# Shaping a nanobody against an MmcQ-like protein

The target was an MmcQ-like protein from Bacteroidota, possibly a single domain of it. The site spanned several strands and adjoining loops, mixing aromatic, aliphatic and charged side chains.

Target sequence: MDIGFFREYCLSKAGTSEETPFDANTLCFKVGGKIFAIIDIELFESVNLKCEPEYAVELREQYSAIVPGFHMNKKHWNTVTFNKGLSDRFVLELVDHSYNLVFQSLPKKVKGTISLS

Starting nanobody, the binder: QVQLVESGGGSAQPGGSLRLSCAVSGSGFTIQAMGWFRQAPGKQRELVARINVRNGSVNYADSVKGRFTISRDNGWNTVYLQSNSLKPEDSAVYYCNVGVLDIDDGDSGEYWGQGTQVTVSS

This is the structural model for those sequences.
Amino acid sequence: MDIGFFREYCLSKAGTSEETPFDANTLCFKVGGKIFAIIDIELFESVNLKCEPEYAVELREQYSAIVPGFHMNKKHWNTVTFNKGLSDRFVLELVDHSYNLVFQSLPKKVKGTISLS
Amino acid sequence: QVQLVESGGGSAQPGGSLRLSCAVSGSGFTIQAMGWFRQAPGKQRELVARINVRNGSVNYADSVKGRFTISRDNGWNTVYLQSNSLKPEDSAVYYCNVGVLDIDDGDSGEYWGQGTQVTVSS
């Protein structure tokens, strides 16, 4: 996975922004002000992604590259390691899953605004 | 709710030391960053030191490198600032700062302590 490609993929989604709210190295991708992906810019070894709880458990059982989210709610978040047996396409599908979960959790007014833009 | 309780401020002589503490409590969040900012009269609030919870890396202001050390307890509930070789220029109100994520929706937040005065005599 290339960091430039990953960043552009996340930012291509509707209503998405990026910021470094914790330090200059922790890059957070947000939709409607809510985080759906977190990376470490310098290391770029993994991404934290939101996931449906039952699916998160299935993924962790099937893939060593997927573990409970580091410093996140472990029920709802995974840490997904790049270049550890997962295809880039599959990692991007997990990004889509996270984005959609966070988007659907937004207030109706906020979702409407993003959909119109 | 996030609650911050600062302690350890006060007066010091030049070359002296103080240890600041900030206890973080509450529920519904995970801590992502912890640190200290300061503000002297008539100046903008400035970073002193901040630690990234995810990887343990620390960012120090140039003015305090080699003199100040940030640390934390194993549970990430308390952040400390060991302030050595204090100078009159270090006199300021020191604010604890934490960056958090909401445990359910991942909403980010930033919280500030009430501030603790550090005064280094000239």

Numbering is sequential along each chain, not by an antibody scheme. All structures and effects here came from a structural model and, though plausible, remain unverified by experiment. Each mutant was made from, and compared with, the best design so far, called the reference. Replacements always refer to the binder.

## Contacts of the three binding loops

The first mutant combined S57G, at a CDR2 serine grazing target Asp23, with D107F, at a CDR3 aspartate salt-bridged to target Lys34. The pair was predicted to be tolerated but was not kept. Gly57 made no steady contact, and binder Asp105 also lost its bridge to Lys34. Phe107 lay against target Gly33 and Lys34, so packing may have offset the lost charge pairing.

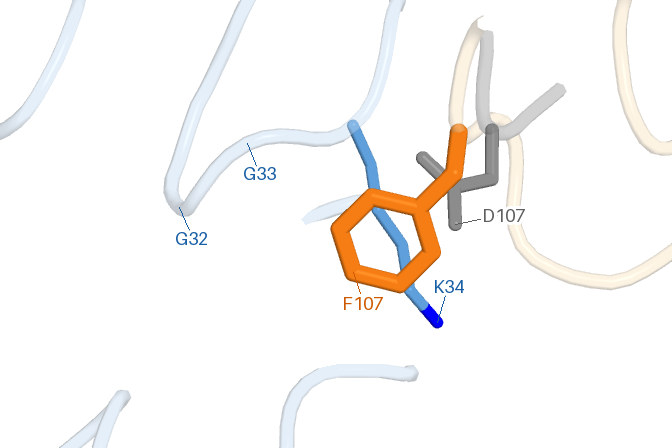
D107F beside target Gly33 and Lys34, with the old side chain gray, the new one orange and target residues blue. Here and below, any dashes link polar atoms that lie close in one sampled model; only those that persist from model to model count as bonds in the text.

Next came Q32K, D105Q and D107Q. In CDR1, Gln32 had touched target Phe22 and hydrogen-bonded to the backbone of target His71; both aspartates had paired with target Lys34. Predicted binding was weaker, and the model could not place the binder reliably. Removing two acids while adding a base may have suited this lysine-bearing surface poorly.

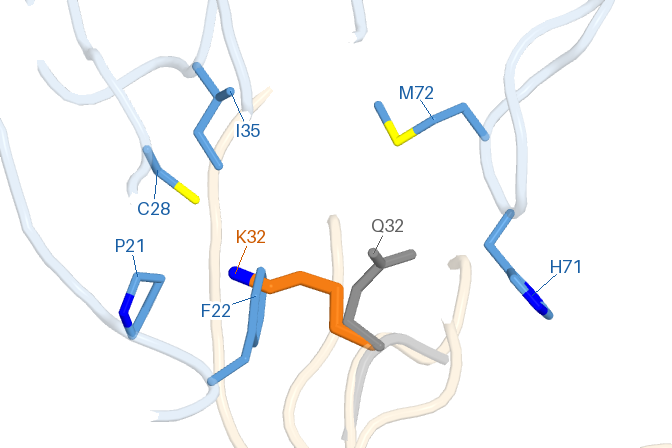
Q32K near target Phe22 and His71, with the mutant laid onto the earlier pose.

Q32T altered the same glutamine, alongside I103L at a CDR3 residue that rested on target Asn73 and bonded to it through the backbone. This was predicted to be damaging. No dependable pose emerged to show why.

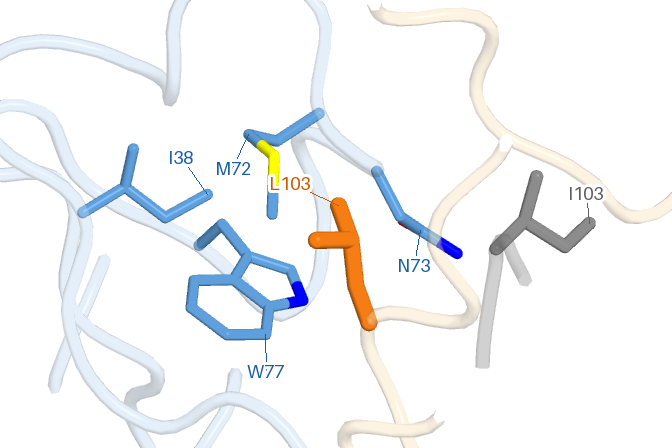
I103L near target Met72 and Asn73, with the mutant laid onto the earlier pose.

## CDR3 and the target's lysines

Q32M was joined by V53T and G106D. Val53, in CDR2, had packed and backbone-bonded against target His71, while Gly106 scarcely reached target Ile35 and Trp77. The combination was predicted to be advantageous and became the reference. Met32 and Thr53 kept their predecessors' packing but not their hydrogen bonds. Asp106 formed a backbone-to-backbone bond with target Ile35 and a salt bridge with target Lys50. Binder Arg54 also bonded to target Asn48, and framework Trp76 to target His71. The new anchor at 106 plausibly helped, though it was not tested alone.

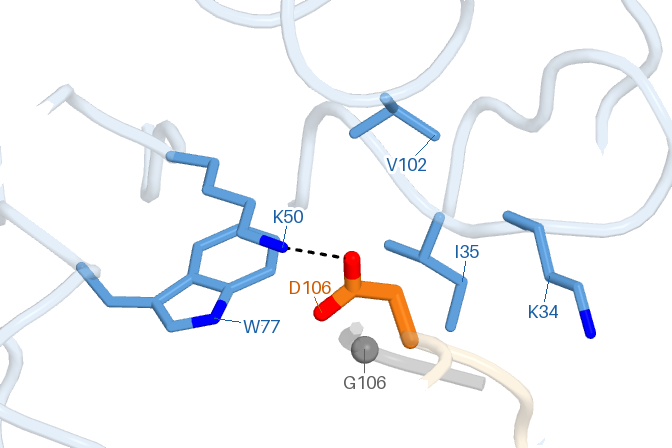
G106D beside target Ile35, Lys50 and Trp77.

M32V shortened the side chain on target Phe22, and S108D replaced a serine touching target Pro21, Phe22 and Lys30. Predicted binding was about the same, so the reference stood. Val32 still met Phe22, and Asp108 bridged to target Lys34. The pose shifted, however, and binder Asn52 and Asn55 lost their hydrogen bonds, perhaps cancelling the gains.

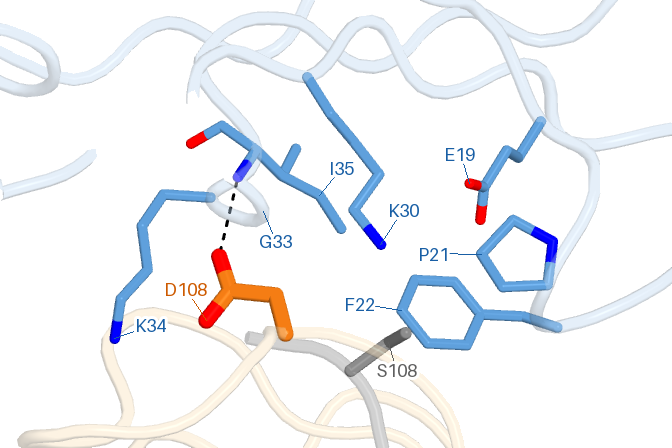
S108D among target Lys30, Lys34 and Ile35.

T53K, D106E and S108T changed the residues facing target His71, Lys50 and Phe22, respectively. Together they were predicted to be damaging. All three kept their contacts, including the salt bridge, but binder Trp76 left target His71 and binder Thr30 left target Met72. Those indirect losses may explain the decline.

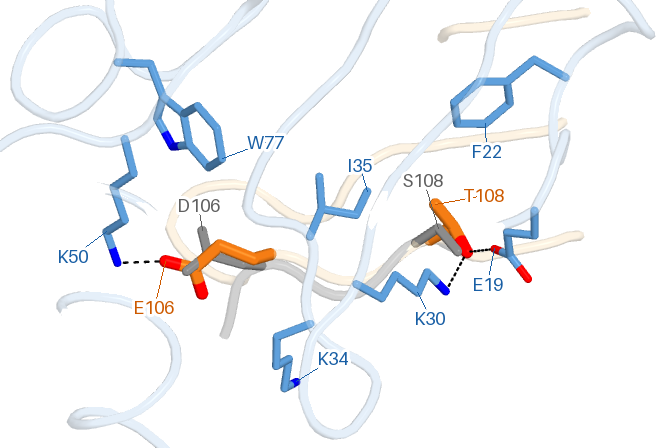
D106E and S108T near target Phe22, Ile35 and Lys50.

G99K added a side chain where CDR3 only brushed target Phe22, while D105N neutralized an aspartate bridged to target Lys34. Predicted binding was stronger, and both were carried forward. Lys99 lay against Phe22, whereas Asn105 hardly reached Lys34. The lysine's hydrocarbon stem covering the ring probably outweighed the lost bridge.

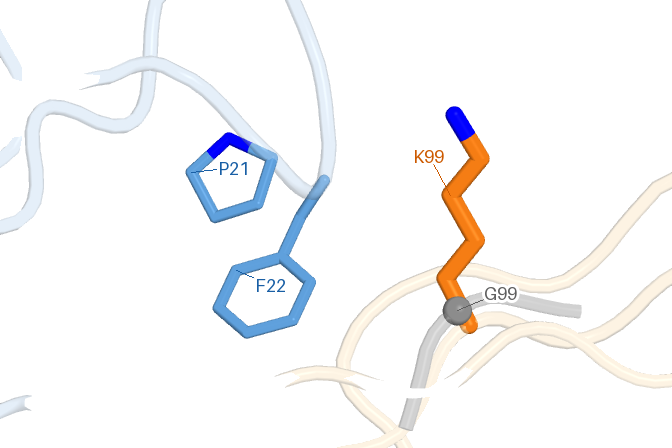
G99K beside target Pro21 and Phe22.

## CDR2 and the neighbouring CDR3 contacts

Three replacements followed: N52S, R54Y and L101V. Asn52 had hydrogen-bonded to target Asp23 and Thr26, Arg54 had met target Ile38 and Asn48, and Leu101 had packed against target Ile35 and Trp77. Predicted binding was much weaker. Ser52 held only Asp23, Tyr54 gained packing but lost Asn48, and Val101 touched target Phe22 instead of its former partners. Uncovering the hydrophobic Ile35 and Trp77 patch was one possible cost.

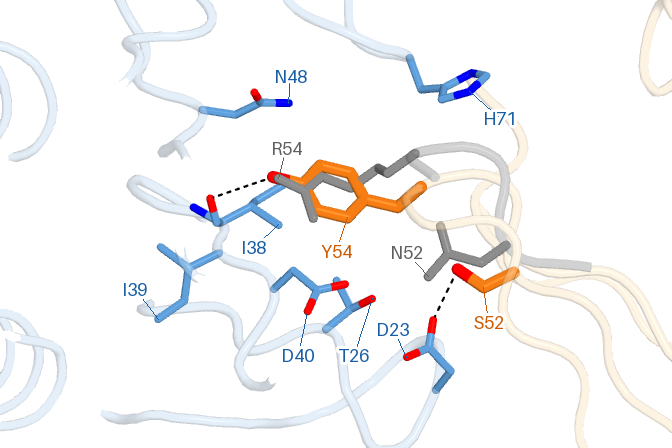
R54Y and N52S near target Asp23, Thr26, Ile38 and Asn48.

L101R changed that leucine again, with R50W at a residue skimming target Phe22 and Asp23, and N55G at one hydrogen-bonded to target Asp40. The set was predicted to be severely damaging, and its pose was uncertain. A charge in a hydrophobic patch could have been responsible, as could either other replacement.

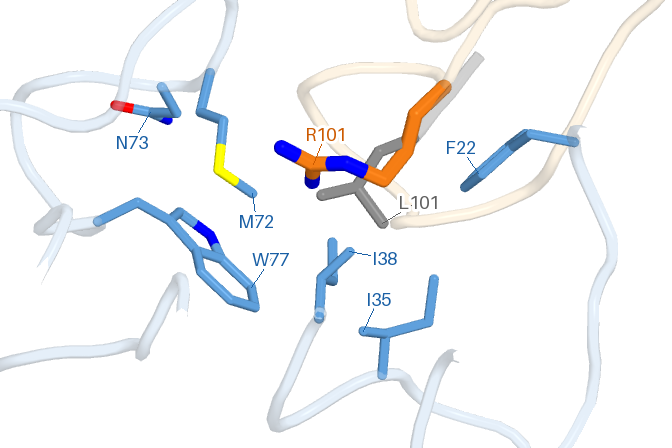
L101R near target Ile35 and Trp77.

V100M, I103H and N105E involved a light contact with target Phe22, packing on target Asn73 and a light contact with target Lys34, respectively. They were predicted to be tolerated, and the reference was retained. Each new residue behaved like its predecessor, and Glu105 formed no salt bridge, suggesting fairly permissive positions.

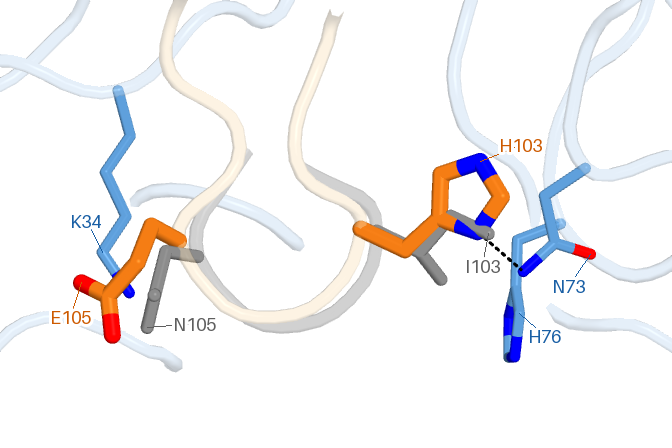
I103H and N105E near target Lys34 and Asn73.

R54W removed the arginine bonded to target Asn48, while V100D and D104F altered residues at the fringes of target Phe22 and Lys34. Predicted binding was far weaker, with no trustworthy pose. Arg54 had the most substantial contacts to lose, making its replacement a suspect.

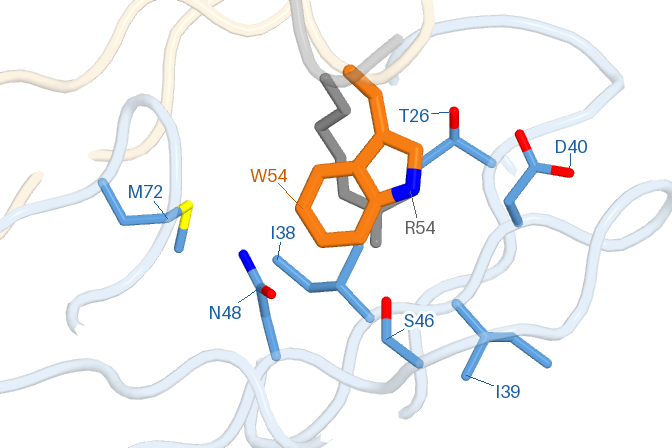
R54W near target Ile38, Ser46 and Asn48.

I31L, at a residue grazing target His71, accompanied N52R, at the asparagine bonded to target Asp23 and Thr26. The pair was predicted to be highly damaging. Leu31 remained peripheral, and Arg52 gained a salt bridge to Asp23 but lost Thr26. The contacts did not explain so large a drop, though arginine may have been too bulky here.

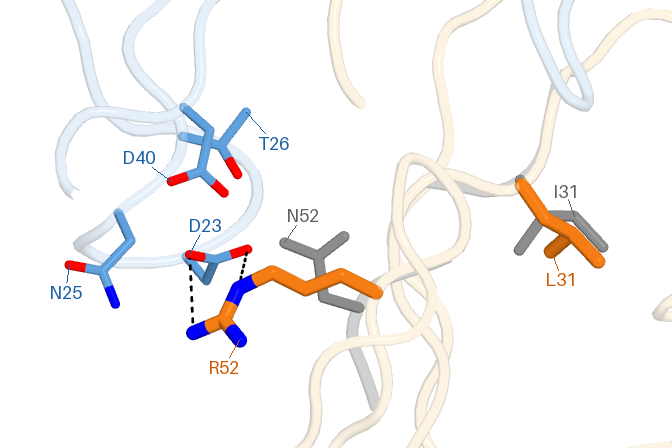
N52R and I31L, with target Asp23 and Thr26.

Another mutant carried T30S, N55R and S108A. The old residues had contacted target Met72, target Asp40, and target Pro21 and Phe22, respectively. It was predicted to be advantageous and became the reference. Ser30 added a hydrogen bond to the backbone of target Asn73, and Ala108 preserved the packing. Arg55 reached target Leu43 and bridged to target Asp40 and Glu42. Matching that acidic patch likely contributed, and losing binder Asn52's bond to target Thr26 did not prevent the gain.

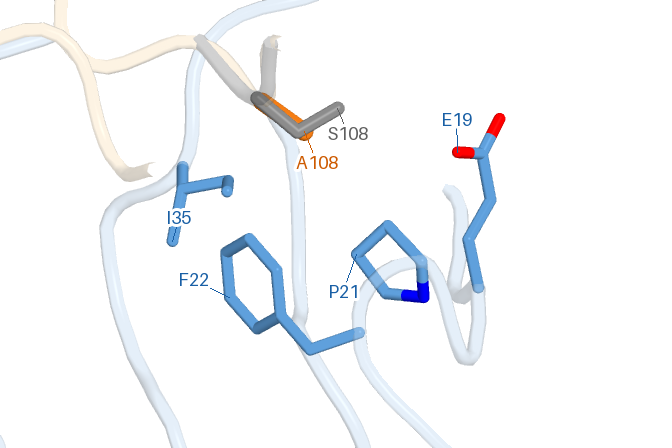
S108A beside target Pro21 and Phe22.

## Around target Phe22 and Lys50

M32F, R54M and D106F replaced the methionine on target Phe22, the arginine bonded to target Asn48 and the aspartate paired with target Lys50. Predicted binding was much weaker. Phe32 spread onto target Ile38 and Met72, and Phe106 kept the backbone bond to target Ile35, but the Asn48 bond and Lys50 bridge vanished. Extra hydrophobic contact apparently could not substitute for them.

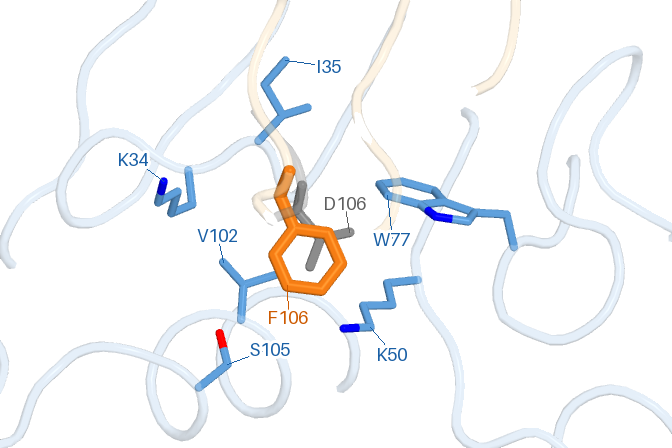
D106F beside target Lys34, Ile35 and Lys50.

K99R and D107T came next. Lys99 had covered target Phe22 and bonded to the backbone of target Pro21, while Asp107 now bridged to target Lys30. The pair was predicted to be advantageous and was kept. Arg99 bonded to the backbones of both Pro21 and Phe22, whereas Thr107 barely met the target. Arginine's additional hydrogen-bond donors probably suited this loop.

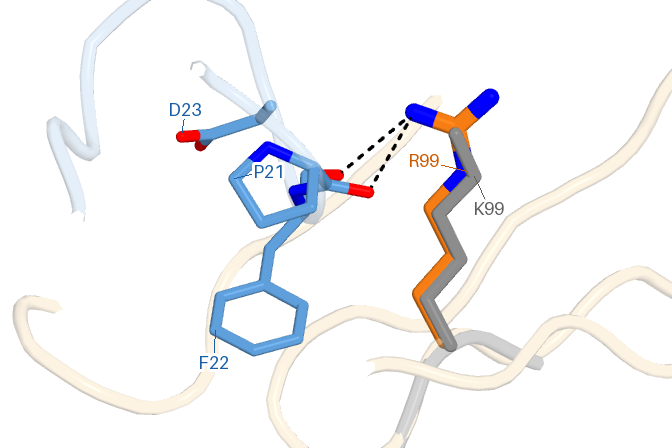
K99R beside target Pro21, Phe22 and Asp23.

A33I enlarged an alanine lying on target Phe22, and D106L removed the acid facing target Lys50. The result was predicted to be severely damaging, and no reliable pose was found. Crowding at Phe22, the missing salt bridge, or both could account for it.

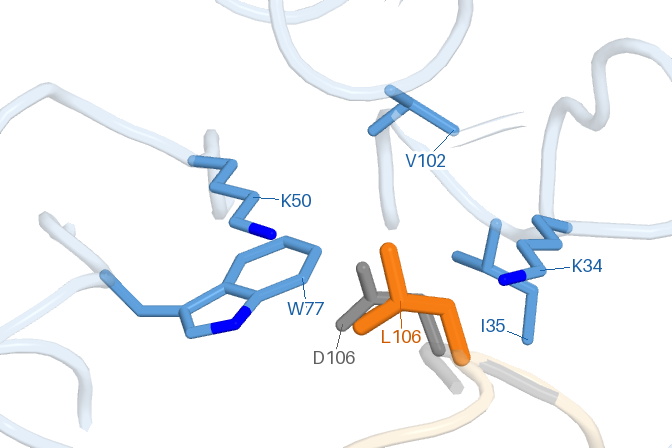
D106L near target Ile35 and Lys50.

M32L changed the methionine on target Phe22, together with R50Y at an arginine now resting on target Asp23. Predicted binding was weaker. Leu32 still packed against Phe22, but Tyr50 only grazed it and left Asp23. Losing a positive charge beside that acid may have mattered.

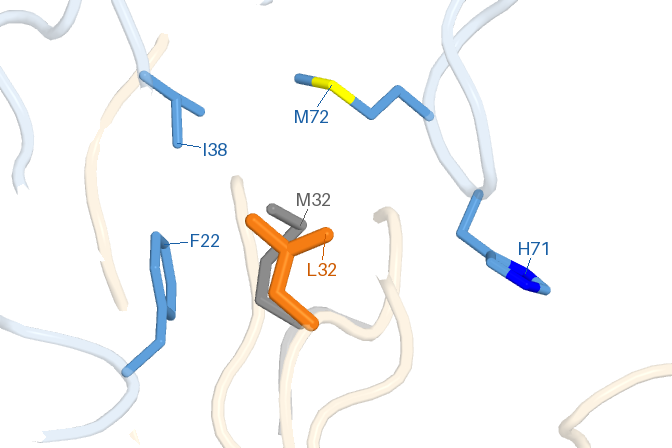
M32L near target Phe22 and Met72.

## What the target wants from a binder

The best design overall was the mutant that introduced K99R and D107T. Relative to the start it carried T30S, Q32M, V53T, N55R, G99R, D105N, G106D, D107T and S108A. Its predicted binding was far stronger, and its interface was modelled with confidence.

Final sequence: QVQLVESGGGSAQPGGSLRLSCAVSGSGFSIMAMGWFRQAPGKQRELVARINTRRGSVNYADSVKGRFTISRDNGWNTVYLQSNSLKPEDSAVYYCNVRVLDIDNDTAGEYWGQGTQVTVSS

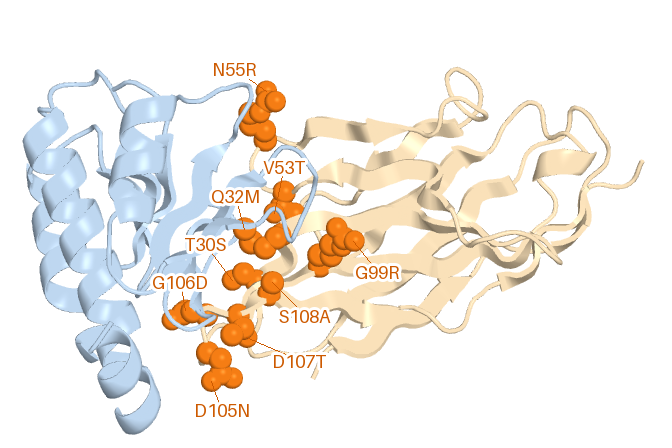
The final complex, with the target pale blue, the binder pale orange and side chains differing from the start as orange spheres.

Because replacements came in groups, single-position preferences remained inferences. The predictions favored surrounding target Phe22 with binder Met32, small alanines at 33 and 108, and Arg99, which also bonded to the target's backbone. They favored Leu101 against target Ile35 and Trp77, and Thr53 and Trp76 against target His71.

For polar contacts, they favored binder Asp106 opposite target Lys50, Arg55 opposite target Asp40, Arg54 reaching target Ser46 and Asn48, and Arg50 and Asn52 beside target Asp23. Acids at binder positions 105 and 107 appeared dispensable.

The predictions argued against hydrophobic residues at binder positions 54 and 106, aromatics at 50, arginine at 52, and shortening or charging Leu101. They also discouraged adding bulk or salt bridges at the expense of existing contacts.